# Antibody loop swaps against a Flavobacterium DUF2188 protein

Target, a DUF2188 domain-containing protein from Flavobacterium noncentrifugens (possibly a single domain of it): MEHSIHITKTPQGWAAKCSSKCAVLFASENKNAAVLGAIEAAKRLYGKAIVFIHGIDGRILEERNI

Starting antibody Fv: VH: QVQLQQSGAEVKKPGESLKISCKGSGYSFTIYSIGWVRQMPGKGLEWMGIIDSDDSDTRYSPSFQGQVTISADKSISTAYMQWSSLKASDTAMYYCARILYGEFNIEYGSTVYGLDIWGQGTMVTVSS VL: DIQMTQSPSTLSASVGDRVTITCRASQSVYDSVAWYQQKPGKAPKLLIYQASKLQSGVPSRFSGSESGTEFTLTISSLQPDDFATYYCQQSYDGDITFGQGTKLEIK

Predicted complex (target, then binder):
């Protein structure tokens, strides 16, 4: 099964979650730190995943296969 | 108390430049985004665009792309809207507002919940 | 872009009346709808978000609901302070748009 991770703007900054009911995988006030930390966490936990990076308006702006 | 304080009203002539400001206080400016809304006299609300207060990433409504420049200076907790050459049709009230974000949940569609804190507005009048 | 068609354009009502204002989205926006109140000369004020969630400090006589692509704002018992213009707004998928507005006037 291929894992999906979403990085979105939140009330606490930026956070990464899977596409279903799961805990926050990584969070940071800084967008770039949240992206890098989420990719690292996803590689460690899942090996392979699709990471969707959302813009400040909620739109998916970027898709990365890791 | 969370506030957005906008610069004062402007009376300008066509062709002049203008930069108006929106200063946030009482909250962590870089965690939230700032949106801009135009209201022409006697008309409704129009979405103009949004800026990330931290890295200045900016998204414009298609109707306003190329018409204005949205910017921010996080060191002084301030967002800006700028015109290089004003037109009479730019006469309007301009509001800045803070984006209310929610947590990601694929079942709810969007983490952008709305505009929870609004500036008082800057009236811009452009006439010969 | 996603259109929000708001009705009616003007609504006349008396203190104590129950009033309903409607917005229809041109496509599914899930619950990504907010409602605002604006009084003359003042900035809009957020009333409802996520179609039905009441913003802090907003009186409980205000409520929101959804059915498919139709969204409603209801004021259960109109007060003098409620005469204002109301706007819906959708924020689905980065496509932010407002309804045309409903002016609520005293009868």
């Amino acid at each position: 099964m291929e894992h999906s991770i979403h990085i979105t703007k939140t009330p606490q900054g930026w956070a990464a979650k899977c596409s279903s009911k799961c805990a926050v995988l990584f969070a940071s006030e800084n967008k770039n730190a949240a992206v890098l930390g989420a990719i690292e966490a996803a590689k460690r936990l899942y090996g392979k995943a699709i990471v969707f990076i959302h813009g400040i308006d909620g739109r998916i702006l970027e898709e990365r296969n890791i | 108390q969370v506030q957005l304080q906008q610069s004062g009203a402007e009376v300008k002539k066509p062709g002049e430049s203008l930069k108006i400001s929106c200063k946030g206080s009482g909250y962590s400016f870089t965690i939230y985004s700032i949106g801009w809304v135009r209201q022409m006299p006697g008309k409704g609300l129009e979405w103009m665009g949004i800026i990330d207060s931290d890295d200045s990433d900016t998204r414009y409504s298609p109707s306003f792309q190329g018409q204005v420049t949205i910017s921010a200076d996080k060191s002084i907790s301030t967002a800006y809207m700028q015109w290089s050459s004003l037109k009479a049709s730019d006469t309007a009230m301009y509001y800045c507002a803070r984006i209310l974000y929610g947590e990601f949940n694929i079942e709810y569609g969007s983490t952008v919940y709305g505009l929870d804190i609004w500036g008082q507005g800057t009236m811009v009048t452009v006439s010969s | 872009d996603i259109q929000m068609t708001q009705s009616p354009s003007t609504l006349s009502a008396s203190v104590g009346d129950r009033v309903t204002i409607t917005c229809r989205a041109s496509q599914s926006v899930y619950d990504s709808v907010a409602w605002y109140q604006q009084k003359p000369g003042k900035a809009p004020k957020l009333l409802i978000y996520q179609a039905s969630k009441l913003q802090s400090g907003v009186p409980s006589r205000f409520s929101g609901s959804e059915s498919g692509t139709e969204f409603t704002l209801t004021i259960s018992s109109l007060q003098p302070d409620d005469f204002a213009t109301y706007y819906c707004q959708q924020s689905y998928d980065g496509d932010i748009t407002f309804g045309q507005g409903t002016k609520l006037e005293i009868k």

The site lay mostly on target loops and the strands beside them. At the start, heavy chain (HC) residues I50, D52 and Y101 surrounded target I56, while HC I31 and Y101 met the target stretch from K9 to Q12. The light chain (LC) added backbone hydrogen bonds at target D57 and R59. Residues are numbered sequentially along each chain, not by an antibody scheme.

All structures and effects here came from a structural model, so they are plausible predictions that no experiment has checked. Each trial applied its swaps to the parent, the best design up to that point.

## Trial 1

HC I50D+D52E+D54Y was predicted to be very harmful. In the parent, HC I50 and D52 rested against target I56, while HC D54 only grazed target E29 and N30. The variant could not be placed reliably, so its contacts were unknown. Putting a charge in place of isoleucine beside the hydrophobic target I56 was one possible cause.

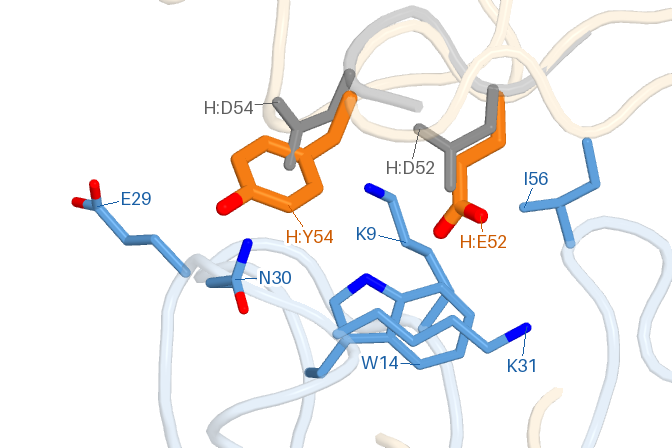
HC D52E and D54Y, overlaid on the parent's pose near target E29, N30 and I56, with old side chains gray, new ones orange and target residues blue. These views use one predicted model apiece and draw its polar contacts as dashes; the text goes by what most predictions agree on, which may be fewer bonds.

## Trial 2

HC S28K+I106F+V112I was predicted to improve binding and became the parent. Neither HC S28 nor I106 had held a steady contact. Now HC K28 formed a salt bridge with target E29, and the broad ring of HC F106 lay against target H6 and K17 through S20. HC I112 touched target D57, as the valine had. Either new contact could have supplied the gain.

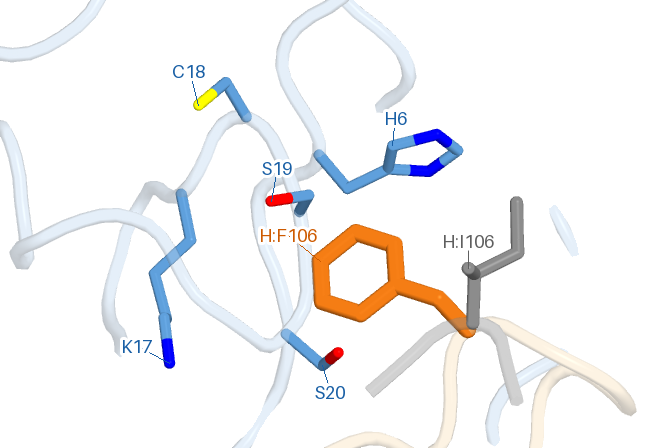
HC I106F beside target H6 and K17 through S20.

## Trial 3

With HC I31V+S33A, the design was predicted to bind much more weakly. HC V31 kept the backbone hydrogen bond to target K9 and the contact with target E29, but no longer reached target Q12. HC A33, like the serine, only brushed target I56, and HC Y101 lost target P11. Smaller side chains may have loosened the fit, though these modest changes hardly explained so large a drop.

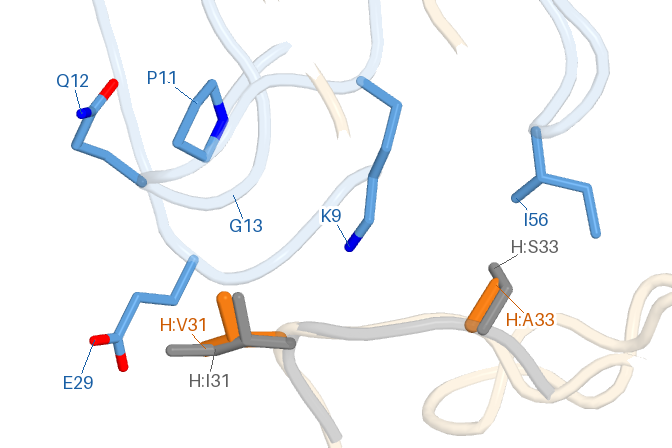
HC I31V and S33A with target K9, Q12, E29 and I56.

## Trial 4

HC R59G + LC D93Q was predicted to impair binding severely. HC R59 had leaned on target L61, and LC D93 had made a backbone hydrogen bond to target R59. No dependable pose emerged for the variant. Losing a long side chain, or an acid near the target arginine, might have been responsible.

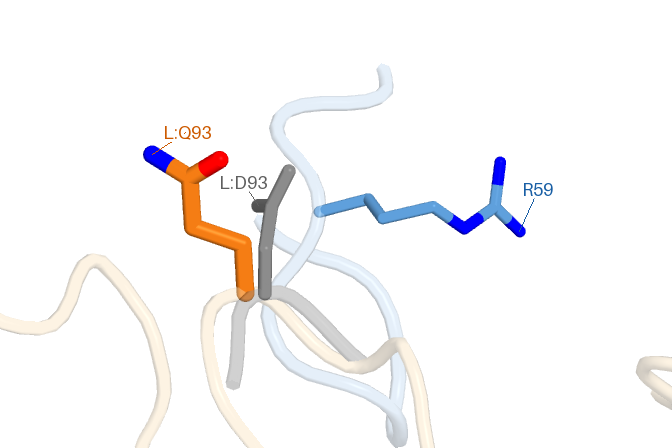
LC D93Q next to target R59.

## Trial 5

HC I31V+F106I was predicted to be harmful. This time HC V31 kept the isoleucine's contacts, but HC I106 held only target S19 out of the patch the ring had covered. LC D93 also lost its bond to target R59. The smaller footprint could have mattered, but so could HC I31V, which this variant shared with trial 3.

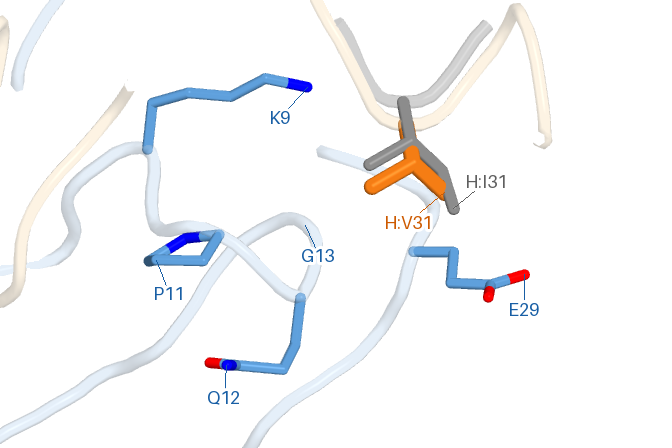
HC I31V among target K9, Q12 and E29.

## Trial 6

The HC D57E+T111N variant was predicted to bind more tightly, and both swaps were carried forward. The old residues had scarcely reached the target. Longer by one methylene, HC E57 formed a salt bridge with target K31, hydrogen-bonded to the target I56 backbone and lay against target G55, I56 and L61, despite the nearby negative charge of target D57. HC N111 bonded to the target K9 backbone. Together, these polar links probably outweighed the packing lost by HC K28 and Y101.

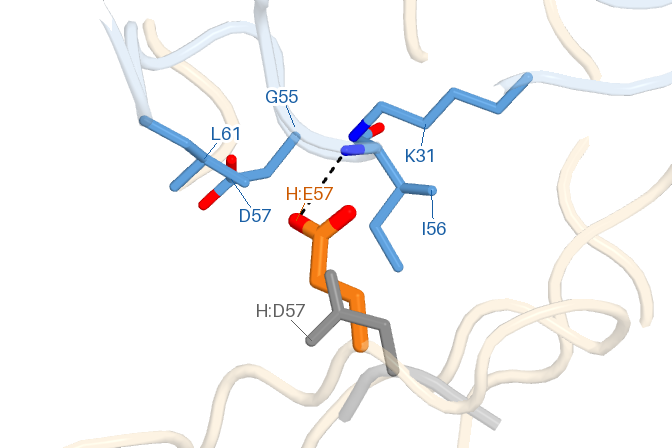
HC D57E with target K31, G55, I56, D57 and L61.

## Trial 7

Weaker binding was predicted for HC F104E+F106N+N111L. HC F104 had covered target T8, H54 and G58, and HC F106 had covered target H6, S19 and S20. Their polar replacements found no lasting partner. HC L111 touched target T8 and G58, but its hydrocarbon side chain could not bond to the target K9 backbone. New packing around target T10 and P11 apparently did not compensate.

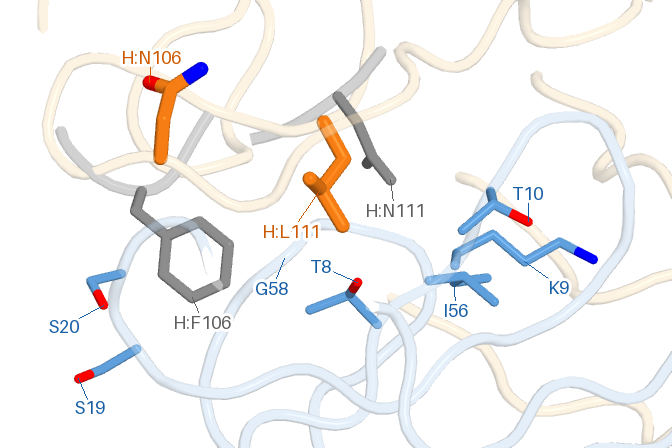
HC N111L and F106N near target T8, K9, S19, S20 and G58.

## Trial 8

HC Y101L+G102D was predicted to impair binding greatly. HC L101 still met target K9 but lacked the tyrosine's hydrogen bond to the target I56 backbone, and HC D102 made only glancing contact. HC I31 also lost its hold on target K9, Q12 and E29. Removing the tyrosine or restricting a flexible glycine position may have shifted the loops.

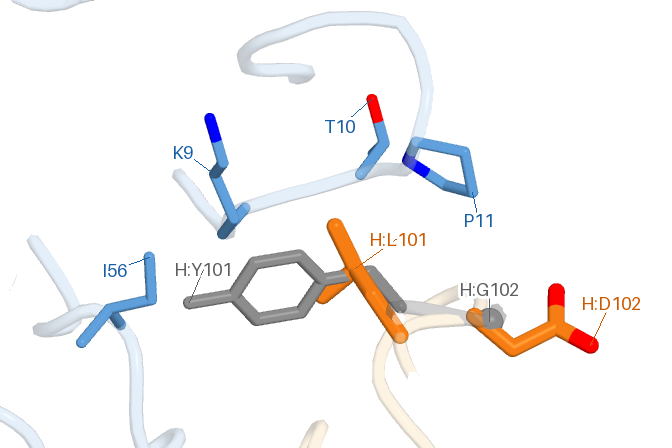
HC Y101L and G102D beside target K9, T10, P11 and I56.

## Trial 9

HC F106I+G109Q was predicted to be harmless but brought no gain, so the parent stayed. HC I106 kept target H6 and traded its other packing for a backbone hydrogen bond to target S20. HC Q109 remained at the fringe, near target D57 through R59. This parent seemed able to do without a ring at HC 106.

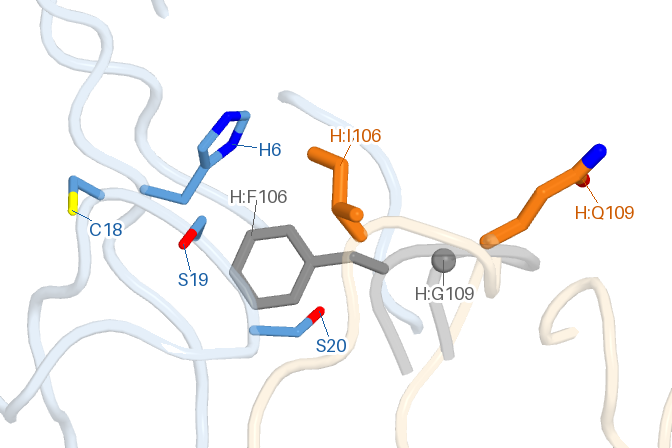
HC F106I and G109Q, shown with target H6, C18, S19 and S20.

## Trial 10

For HC E57V+F104L, the prediction was much weaker binding. Short and uncharged, HC V57 lost the salt bridge to target K31 and the bond to the target I56 backbone, along with nearly all the glutamate's packing. HC L104 kept target T8 but not H54 or G58. The glutamate looked like the greater loss, although the two swaps were not separated.

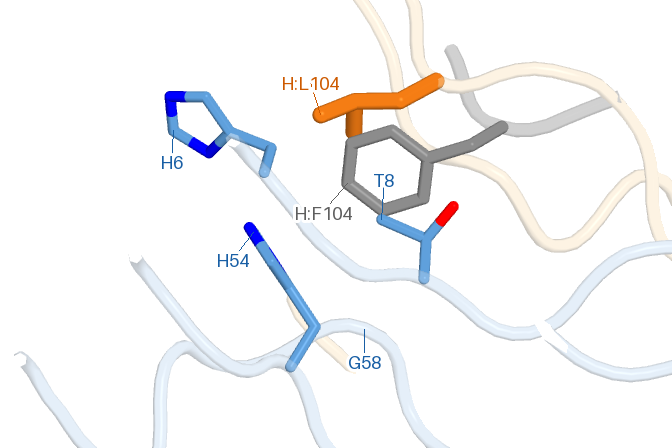
HC F104L with target H6, T8, H54 and G58.

## Trial 11

HC Y101G+I112M was predicted to be highly damaging to binding. HC Y101 had spanned target K9 and the target I56 backbone, while HC I112 sat against target D57. The variant's position was too uncertain to read contacts from. Glycine has no side chain with which to link those two target segments, which offered a likely explanation.

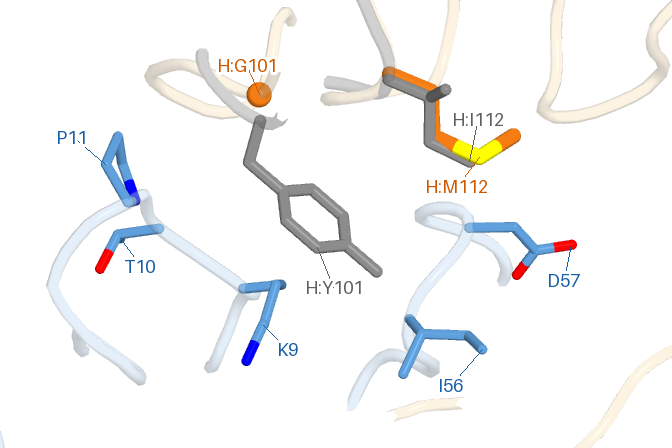
HC Y101G and I112M near target K9, I56 and D57.

## Trial 12

HC Y32N+F106S left predicted binding about the same and was not kept. HC 32 was marginal to the interface with either residue. HC S106 gave up the ring's packing and merely skimmed target S20. Meanwhile HC F104 picked up target H6, and HC Y101 gained target T10 and P11, so neighbours may have made up the difference.

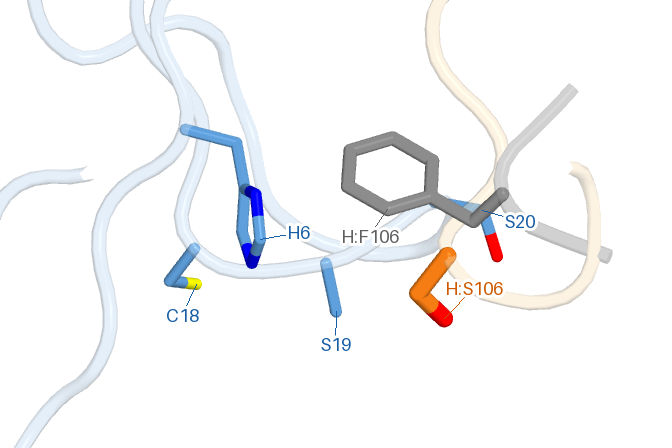
HC F106S beside target H6, C18, S19 and S20.

## Trial 13

HC D54Y+F106W was predicted to impair binding. HC Y54 gained a hydrogen bond to target N30, which the aspartate had only grazed, and HC W106 kept target H6 and S19 but lost S20. The contacts did not clearly explain the result. Added bulk at either position may have fitted poorly.

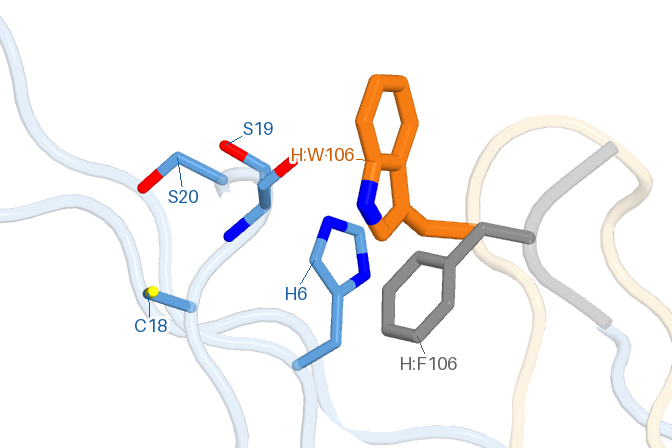
HC F106W with target H6, C18, S19 and S20.

## Trial 14

The HC I31N+R59I+Y101F variant was predicted to bind far more weakly. HC N31 retained the backbone bond to target K9 but stopped packing against target Q12 and E29. HC I59 touched target I56 and D57 and removed a like-charge pairing with target R59, at the price of the salt bridge to target D57. Lacking a hydroxyl, HC F101 lay against target K9 and I56 without the hydrogen bond. Any of these losses could have contributed.

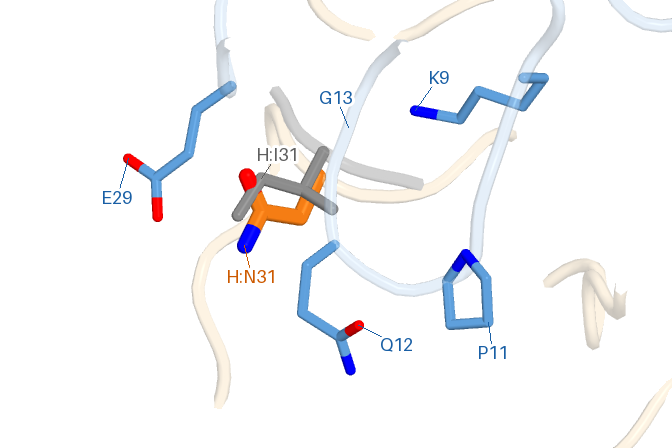
HC I31N near target K9, Q12 and E29.

## Trial 15

HC Y32F+I50V was predicted to be harmless, with no advantage over the parent, which was retained. HC F32 stayed at the edge near target K9 and P11, and HC V50 still reached target I56. Both swaps were conservative, and a smaller hydrophobic residue appeared sufficient at HC 50.

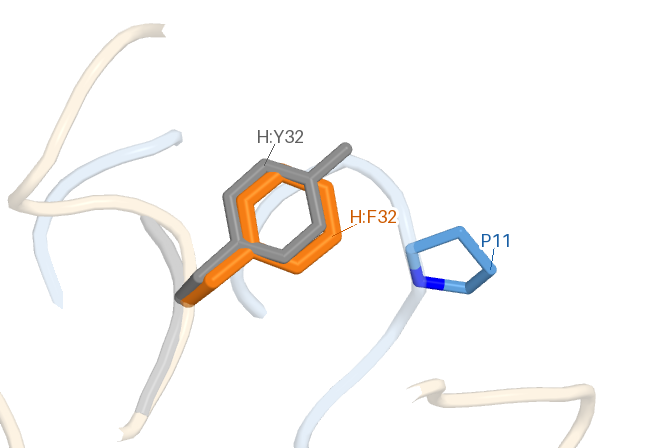
HC Y32F next to target P11.

## Trial 16

Little change in binding was predicted for HC I51L+F104H, and the parent stood. HC 51 remained barely within reach of target I56. HC H104 kept target T8 and exchanged target H54 and G58 for K17, suggesting that a more polar ring could also settle on these strands.

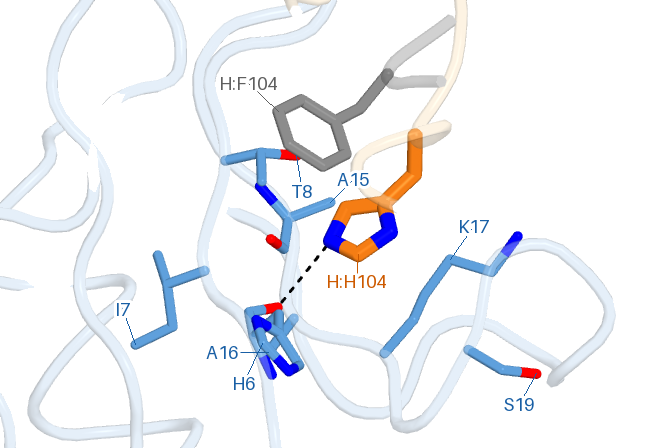
HC F104H with target H6, T8 and K17.

## Trial 17

HC I31N+I50W+I51W was predicted to be strongly harmful. HC N31 lost its hydrogen bond and packing, HC W50 left target I56, and HC W51 had no stable contact. The salt bridges from HC K28 and E57 disappeared, and HC D54 paired with target K31 instead. Such widespread change suggested that the bulky tryptophans had displaced the target.

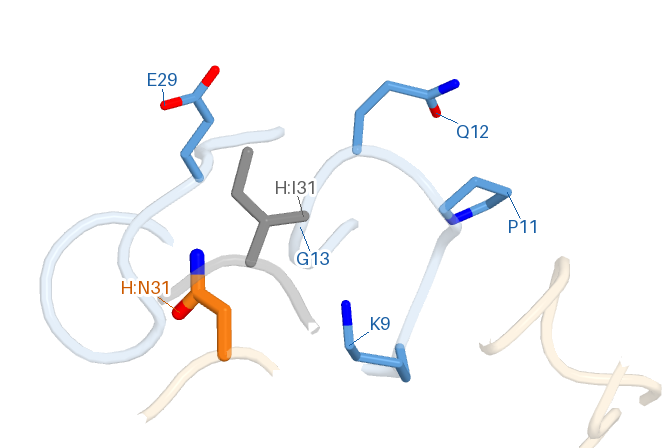
HC I31N shown with target K9, Q12 and E29.

## Trial 18

HC S33V + LC V29I was predicted to be helpful and was kept. Where the serine had hardly touched target I56, HC V33 packed against it, adding a hydrophobic neighbour. LC 29 made no steady contact before or after, but LC D95 gained a salt bridge to target R59. The valine was the more direct explanation, though an indirect LC effect remained possible.

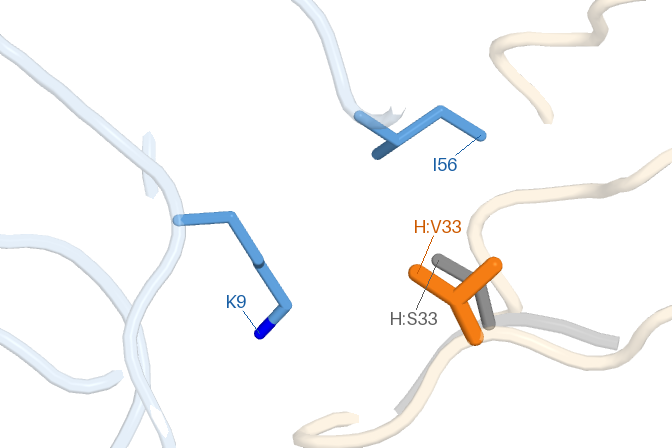
HC S33V beside target K9 and I56.

## The best design

The best design carried HC S28K+S33V+D57E+I106F+T111N+V112I + LC V29I, from trials 2, 6 and 18. It was predicted to bind much more tightly than the start, and its interface was modelled with confidence.

Final sequence: VH: QVQLQQSGAEVKKPGESLKISCKGSGYKFTIYVIGWVRQMPGKGLEWMGIIDSDDSETRYSPSFQGQVTISADKSISTAYMQWSSLKASDTAMYYCARILYGEFNFEYGSNIYGLDIWGQGTMVTVSS VL: DIQMTQSPSTLSASVGDRVTITCRASQSIYDSVAWYQQKPGKAPKLLIYQASKLQSGVPSRFSGSESGTEFTLTISSLQPDDFATYYCQQSYDGDITFGQGTKLEIK

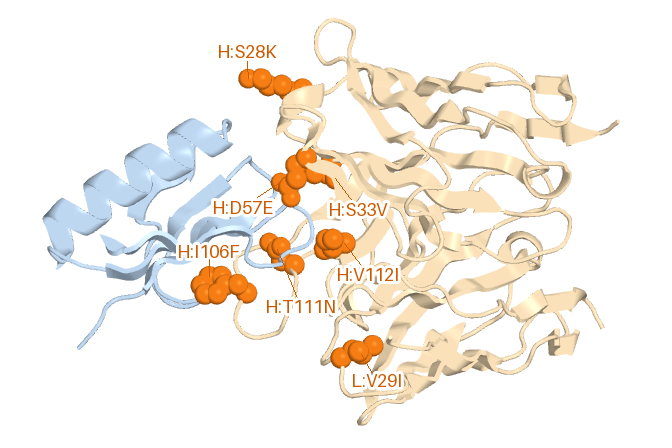
The whole final complex, with the target pale blue, the binder pale orange and side chains that differ from the start as orange spheres.

## What the target wanted

Because swaps always came in groups, the preferences of single positions are inferences. The predictions favored enclosing target I56 with modest hydrophobic side chains: valine at HC 33, and isoleucine or valine at HC 50. They also favored hydrogen bonds to the target backbone, from HC Y101 and E57 to target I56 and from HC N111 to target K9. Isoleucine suited HC 31, beside target Q12 and E29.

Around this core, the favored design paired opposite charges: HC K28 with target E29, HC E57 with target K31, HC R59 with target D57, and LC D95 with target R59. A ring, either phenylalanine or histidine, served at HC 104, while HC 32 and, in the later parent, HC 106 allowed more variety.

The predictions argued against replacing HC I31, E57, R59 or Y101, since every variant that did so fared worse. They also discouraged charge or great bulk at HC 50, and tyrosine at HC 54.